Client: The target is a YCII-related domain-containing protein from the Terrabacteria group: MEYLYRLTLIKRLLKEENWTKADEKIVTDHFHHLKSWTEEGKVVMAGRTTNEDASQFGIVIFYATNAQEAEHMMNEDPAIKKGIMKGELFPFKIALQG

The starting binder is a nanobody, numbered sequentially along its chain: QVQLQESGGGLVQAGGSLRVSCAASGRGFFIDDAAWFRQAPGKEREFLAAMSLGGRASYGDSVRGRFTISRDYAKNSVDLQLDGLRPEDTAVYYCAAEISRGLVSPGGSKIYWGQGTQVTVSS

A model of the two together, with the target as the first chain:
């Protein structure tokens, strides 16, 4: 079953001067976590919008057996778990894929 | 402070191979789209190859089939394998890349250039 979660940064991190070394480690762990899931076939794709304003967001399209597992998987994302990003989960359907 | 740095240049005999690497410094920064260029003395900078963040590669006509671009996510690098080198490949090799915070990057991404790495091919 396909699911999507949308990622947004917390307000503090919208300004580069507010990033701490701990934040930087978390975003690095987040990227490698999603890369690992992509290699395992759990994630179909991950990406972001390229607008530069505060409305920018990321997406993760992935497989889960049900909505409860999908929410658990979303909350395992290091960026969500450690609170530098907010996630919003949606049931999803892949209509076309290149 | 984030920087791009090229490495792997050197002196090699014609027909030989080198691997040049372009790495971003700085924890929490990632190479997005990247490209390799070269410039010989008195010549204009020449596009060689590009690699998108998603892994799509493209090549300039003069190097297609001889050079291979690749990405190493663990090293946060974009590398160029230079095979079948000829004396006319002698140049300074530069990388340029967009660097961002990854899946969410406030303020977008910025283009950086490295300082270059010298490749010299002897006849």
């Amino acid at each position: 079953m396909e699911y999507l979660y949308r990622l947004t940064l917390i307000k503090r991190l919208l300004k580069e001067e507010n990033w701490t070394k701990a934040d930087e480690k978390i975003v690095t762990d987040h990227f490698h976590h999603l890369k690992s899931w992509t290699e395992e076939g759990k994630v179909v794709m991950a990406g972001r919008t390229t607008n530069e304003d505060a409305s920018q967001f990321g997406i993760v399209i992935f497989y889960a057996t049900n909505a409860q597992e999908a929410e658990h998987m979303m909350n395992e994302d290091p960026a969500i778990k450690k609170g530098i990003m907010k996630g919003e989960l949606f049931p999803f359907k892949i209509a076309l894929q290149g | 402070q984030v920087q791009l740095q090229e490495s792997g240049g050197g002196l090699v005999q014609a027909g030989g191979s080198l691997r040049v690497s372009c790495a971003a410094s700085g924890r929490g920064f990632f190479i997005d789209d990247a490209a390799w260029f070269r410039q010989a003395p008195g010549k204009e900078r020449e596009f060689l190859a590009a690699m998108s963040l998603g892994g799509r590669a493209s090549y300039g006509d003069s190097v297609r089939g001889r050079f291979t671009i690749s990405r190493d996510y663990a090293k946060n690098s974009v590398d160029l394998q230079l095979d079948g080198l000829r004396p006319e490949d002698t140049a300074v090799y530069y990388c340029a890349a967009e660097i961002s915070r990854g899946l969410v990057s406030p303020g977008g991404s910025k283009i950086y250039w490295g300082q270059g790495t010298q490749v010299t091919v002897s006849s």

Where do they meet?

Consultant: The target offers hydrophobic residues, including L7, L9, F31 and L34, alongside charged ones such as E16, R48 and E52. The binder engages mainly through CDR3, helped by CDR1 and framework Y73. All structures here are predicted, and each effect comes from comparing computed interfaces, not from measurement. Every trial is judged against the reference, the best design so far.

Client: The first trial swaps F to I at position 30. What is the predicted consequence for binding?

Consultant: Improvement. In CDR1, F30 lies against the target's V27, T28 and F31, while the smaller isoleucine keeps only F31. Binder V104 also loses target L7, and binder G107 its backbone hydrogen bond with target E52. These losses don't explain the gain. I30 goes into the reference.

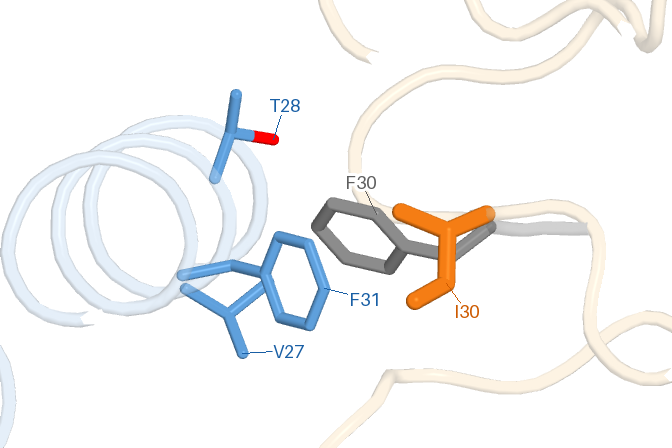
F to I at position 30 near target V27, T28 and F31, with the old side chain gray, the new one orange and target residues blue. These views use one predicted model apiece and draw its polar contacts as dashes; the discussion ignores those that don't recur across predictions.

Client: True or false: swapping R to S at position 101, P to S at 106 and S to G at 109 would favor binding.

Consultant: False; it is predicted to disfavor binding strongly. In the reference, R101 forms a salt bridge with target E16 and rests on W19, while P106 meets L9 and L14. Serines offer neither the charge nor that nonpolar surface. The variant has no reliable placement, and no single swap can be blamed.

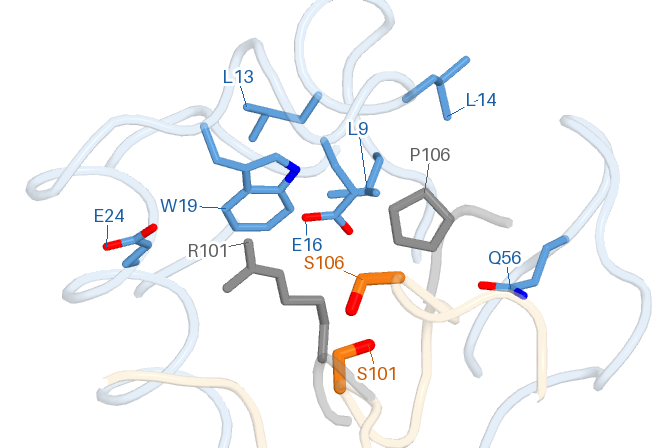
The swaps to S101 and S106, laid onto the reference pose, near target L9, L14, E16 and W19.

Client: What's the verdict on V to Q at position 104, S to Y at 105 and G to Y at 107?

Consultant: Unfavorable, with much weaker predicted binding. V104 sits against the target's hydrophobic L9 and M85, and S105 lies on R48 while hydrogen bonding through backbone to Q56. A polar glutamine and two bulky rings may not fit this stretch, though the variant's position is too uncertain to tell.

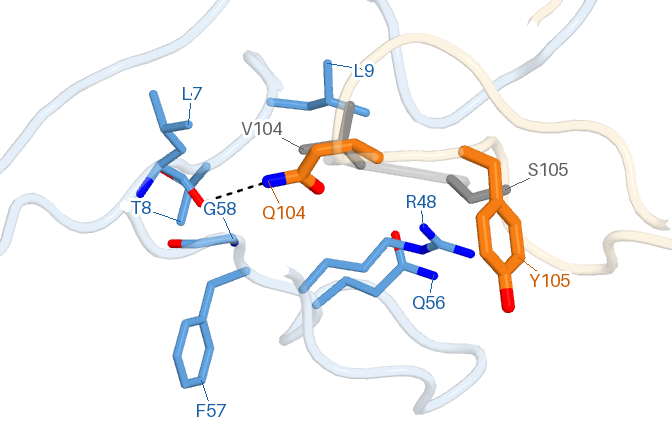
The swaps to Q104 and Y105 near target L7, L9, R48 and Q56.

Client: What would you expect from D to L at position 32, R to L at 101 and G to W at 102?

Consultant: Probably far weaker binding, with no dependable arrangement predicted. Leucines cannot make the salt bridges from binder D32 to target R48 and from binder R101 to target E16. Tryptophan also adds bulk where G102's backbone hydrogen bonds to R48.

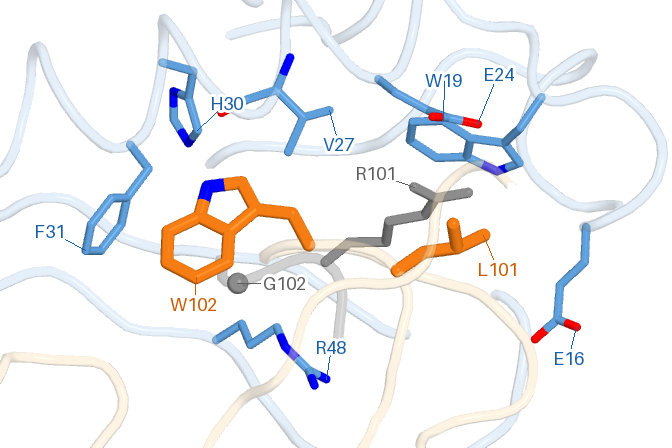
The swaps to L101 and W102 near target E16, W19 and R48.

Client: Estimate whether G to R at position 102, L to A at 103 and S to K at 105 improve, impair or maintain binding.

Consultant: They likely impair it severely. L103 nestles among the target's L7, F31, L34 and A46, which alanine is too short to span. The other swaps put positive charges at two positions touching target R48. Either could hurt, but the prediction settles on no clear complex.

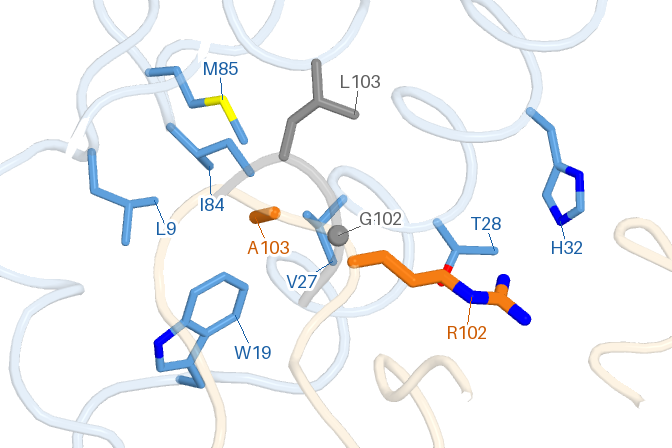
The swaps to R102 and A103, laid onto the reference pose, near target W19, V27 and M85.

Client: Will the target be bound less tightly after D to N at position 32, G to E at 102 and L to V at 103?

Consultant: Yes, much less tightly, by prediction. Asparagine removes the charge that pairs with target R48, and valine shortens the hydrophobic side chain at 103. Glutamate might seem a partner for R48, but glycine's contact there uses the backbone. No trustworthy structure emerges to separate these effects.

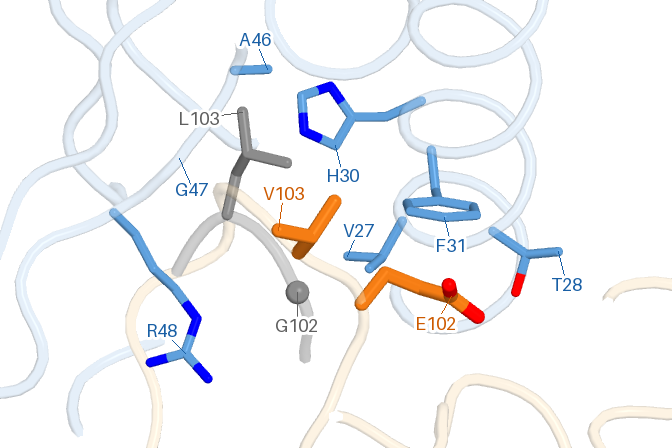
The swaps to E102 and V103 near target H30, F31 and R48.

Client: Give me a verdict on the predicted effect of G to E at position 102, L to Y at 103 and G to T at 108.

Consultant: Decline, and a steep one. G108 only grazes the target's E52 and Q56, whereas G102 and L103 are closely engaged. Glutamate and tyrosine may crowd the area around target R48 and F31, although the binder cannot be placed with confidence.

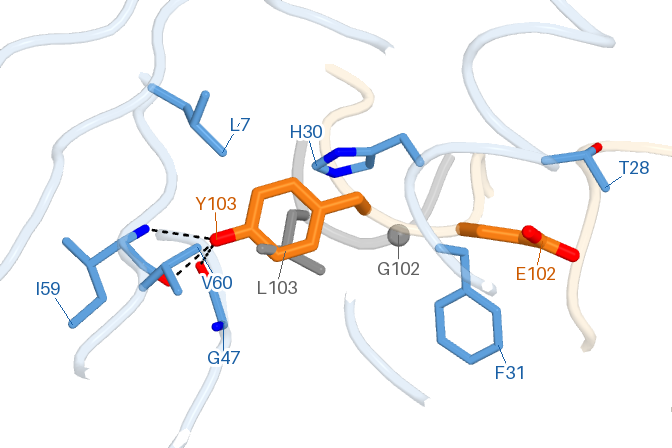
The swaps to E102 and Y103 near target L7, H30 and F31.

Client: True or false: L to H at position 103, G to N at 107 and S to W at 109 would favor binding.

Consultant: False; predicted binding falls sharply. Histidine brings a polar ring to leucine's hydrophobic patch, and the other swaps enlarge residues that only brush target E52 and R48. The docking becomes uncertain, so the cause stays open.

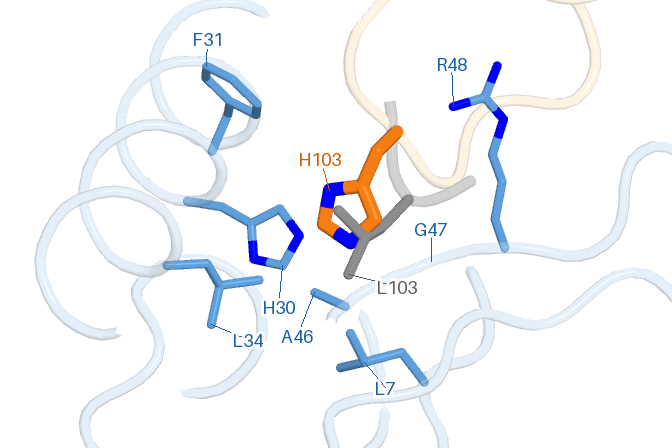
L to H at position 103 near target L7, F31, L34 and A46.

Client: And the verdict on G to R at position 28 alone?

Consultant: Unfavorable, with far weaker binding expected. Glycine skims the target's E24, V27 and T28, and arginine only skims E24 and T28, forming no salt bridge. Elsewhere, binder F29 replaces R27 against E24, L103 trades target F31 for H30, and S105 leaves target R48. Glycine may permit a CDR1 shape that seats the rest of the binder.

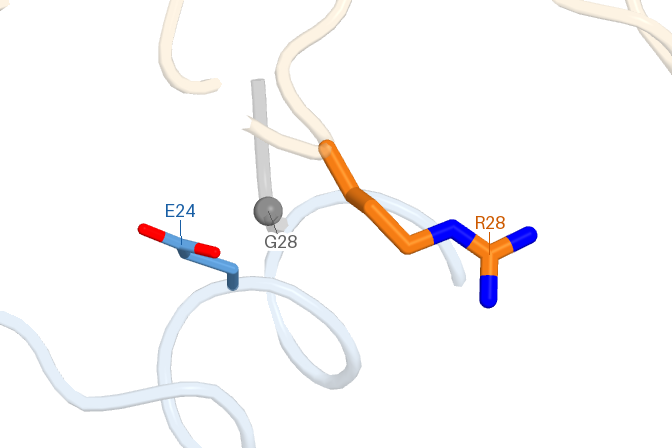
G to R at position 28 near target E24, with the old binder laid onto the new pose.

Client: What do you expect E to L at position 98, L to I at 103 and G to T at 108 to do to binding?

Consultant: Probably strengthen it. I103 keeps the target's F31 and L34, gives up L7 and A46, and gains H30 plus a backbone hydrogen bond to R48. Binder V104 moves from target L9 to L7, P106 moves from L14 to Q56, and G107 regains its backbone bond with E52. Position 98 has no lasting target contact either way, and 108 stays peripheral. The loop appears to reseat, though this trial cannot apportion credit. All three swaps join the reference.

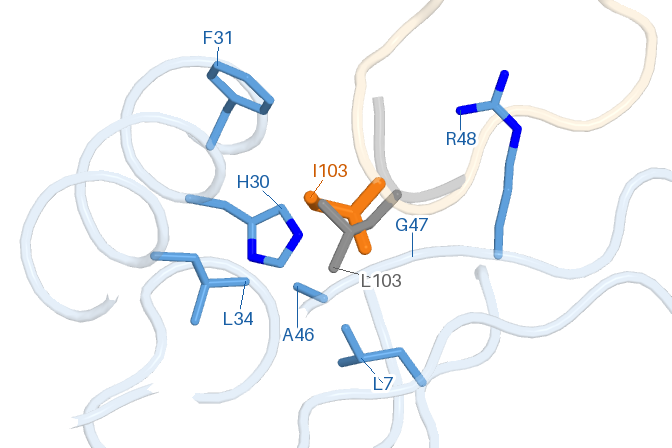
L to I at position 103 near target H30, F31, L34 and R48.

Client: Does I to L at position 103, by itself, improve, impair or maintain binding?

Consultant: It likely impairs it greatly. Leucine contacts the target's L7, H30, A46 and G47, but loses F31, L34 and the bond to R48. The P106 contact with Q56 and the G107 bond with E52 also disappear. This isolates position 103: with L98 and T108 present, isoleucine's branching next to the backbone seems to set the loop better.

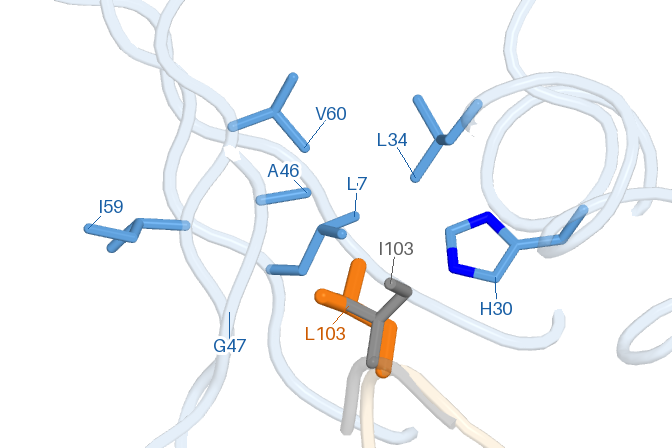
I to L at position 103 near target L7, H30, A46 and G47.

Client: Is the target held less tightly after R to S at position 101?

Consultant: Yes, far less tightly in the prediction. Serine still touches target W19 but loses V27 and the salt bridge with E16. The binder shifts, parting S105 from target R48 and G107 from E52. Arginine's length and charge together appear to anchor CDR3.

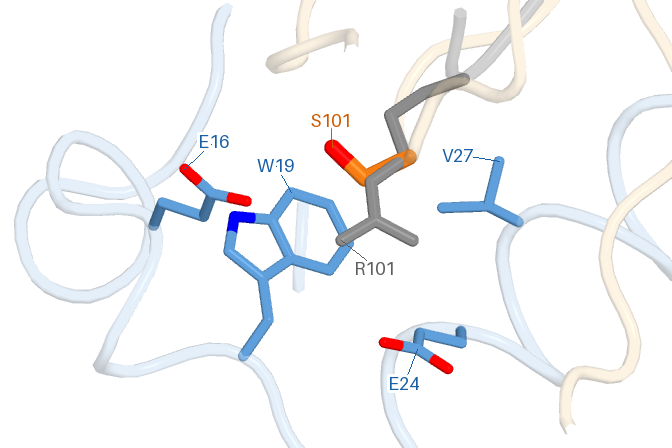
R to S at position 101 near target E16, W19 and V27.

Client: What is predicted for D to E at position 32, V to T at 104 and S to P at 105?

Consultant: Decline, by a wide margin. Glutamate lengthens the partner of target R48, threonine puts a hydroxyl where valine meets L7 and M85, and proline constrains a backbone that bonds to Q56. Any of these could matter, and no convincing binding geometry remains to show which.

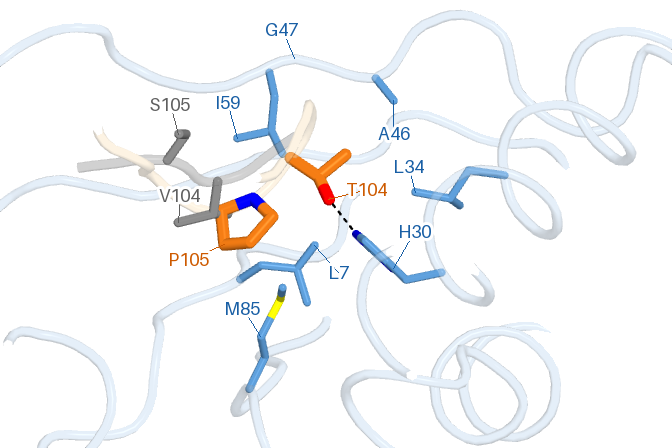
The swaps to T104 and P105 near target L7, H30 and M85.

Client: True or false: P to H at position 106 would favor binding.

Consultant: False; it is expected to disfavor binding heavily. Proline rests against the target's L9 and Q56. Histidine instead touches L14 and hydrogen bonds to its backbone, while binder G107 loses its bond with E52. Binder R27 also comes near the like-charged target K21. Proline's rigid ring may hold the loop in shape.

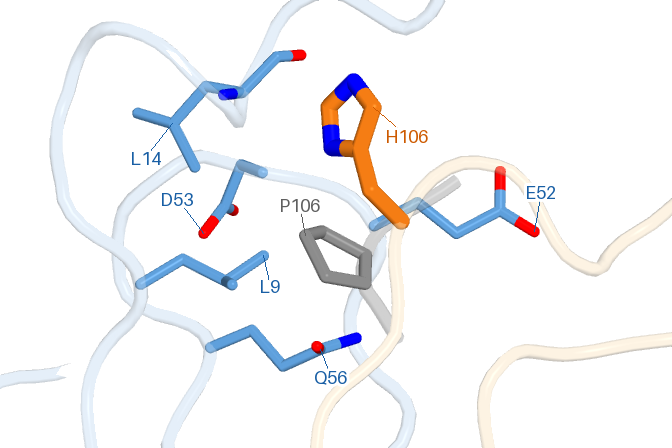
P to H at position 106 near target L9, L14 and Q56.

Client: What's your verdict on L to F at position 53, V to I at 104 and T to S at 108?

Consultant: Unfavorable, with a large predicted loss. L53, in CDR2, has only glancing contact with target F31 and R48, as T108 does with E52, while V104 meets L7 and M85. The two larger side chains may crowd the interface, but the modelled complex is too doubtful to say.

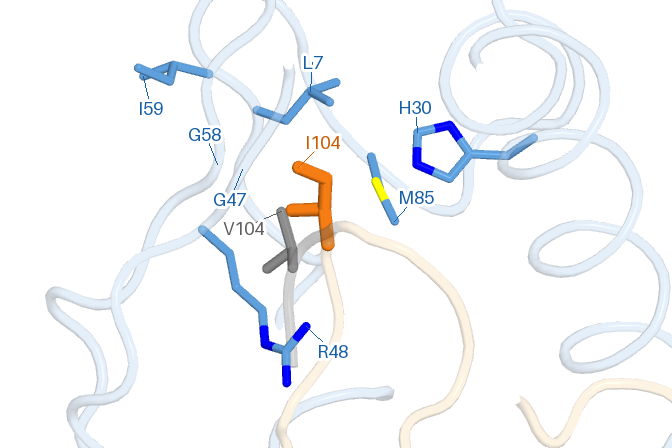
V to I at position 104 near target L7, G58 and M85.

Client: What should P to S at position 106 do to binding strength, if anything?

Consultant: Probably weaken it a great deal. Serine gains a hydrogen bond to target E16 but gives up L9 and Q56, and binder G107 again loses E52. As with histidine, a new hydrogen bond apparently cannot replace proline's shape and nonpolar contact.

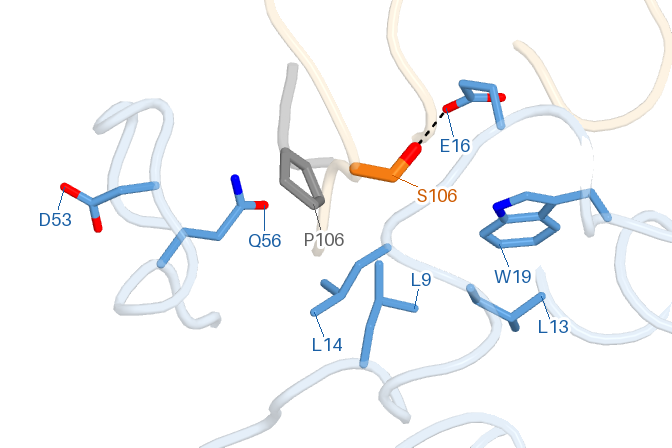
P to S at position 106 near target L9, E16 and Q56.

Client: How do you estimate I to L at position 103, V to I at 104 and T to G at 108 affect binding?

Consultant: They likely impair it badly. I104 adds the target's T8 and L9 to L7 and M85, and 108 remains marginal. However, L103 again loses F31, L34 and the R48 bond, and binder G107 detaches from E52. Leucine alone is costly here, and the extra contacts don't rescue it.

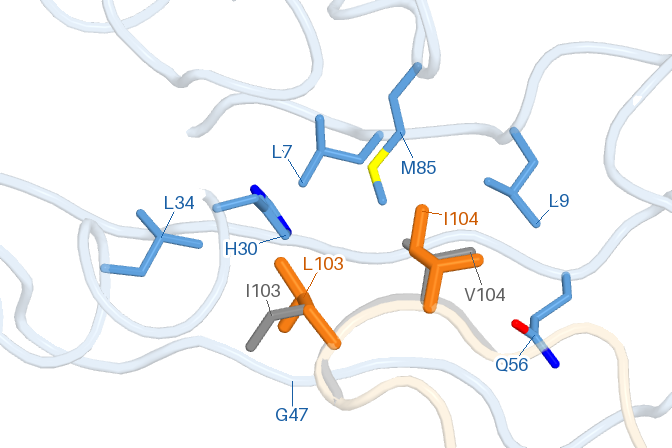
The swaps to L103 and I104 near target L7, L9, H30 and M85.

Client: Will the target be bound less tightly after R to Y at position 27, I to M at 30 and V to I at 104?

Consultant: Yes, much less tightly, as modelled. Y27 and M30 keep their contacts with target E24 and F31 respectively. I104 adds target L9 and G58, and binder R101 gains a salt bridge with E24, yet S105 leaves R48 and G107 loses E52. The larger residue at 104 may displace the loop, but that swap is never tried alone.

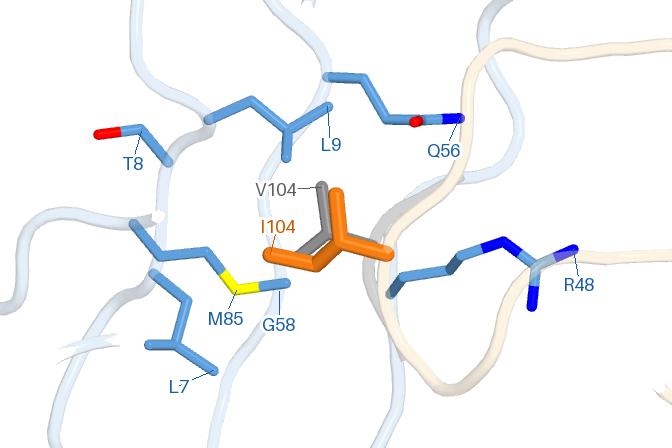
V to I at position 104 near target L7, L9, G58 and M85.

Client: Which design is best overall?

Consultant: The one carrying I30, L98, I103 and T108. It has a confidently modelled interface and far better predicted binding than the start: QVQLQESGGGLVQAGGSLRVSCAASGRGFIIDDAAWFRQAPGKEREFLAAMSLGGRASYGDSVRGRFTISRDYAKNSVDLQLDGLRPEDTAVYYCAALISRGIVSPGTSKIYWGQGTQVTVSS

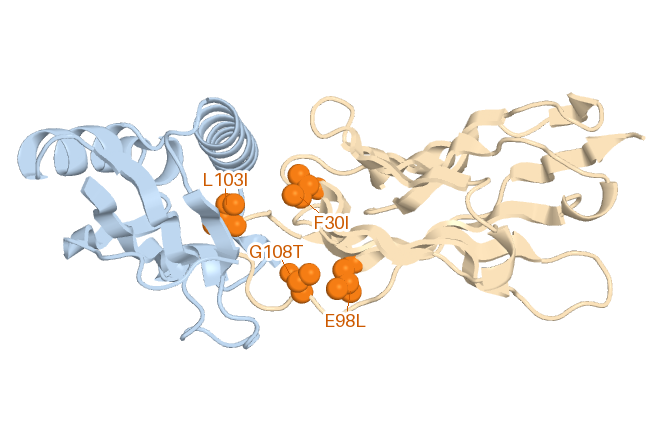
The final complex, with the target pale blue, the binder pale orange and the side chains that differ from the start as orange spheres.

Client: So what does this target want from a binder?

Consultant: The predictions favor a precisely shaped CDR3. Single swaps support a long, positive arginine at 101 for the target's E16 and W19, isoleucine at 103 for H30, F31 and L34, and proline at 106 for L9 and Q56. In CDR1, they favor glycine at 28 and isoleucine over phenylalanine at 30.

Evidence from combined swaps is less direct, but supports keeping the binder's acidic D32 and small G102 and S105 around target R48, a compact hydrophobic V104 against L7 and M85, and G107 beside E52. Framework Y73, against target F31 and K35, is untested. The predictions argue against removing the salt bridges, adding bulk or polarity to the middle of CDR3, and gaining contacts at the expense of the loop's fit.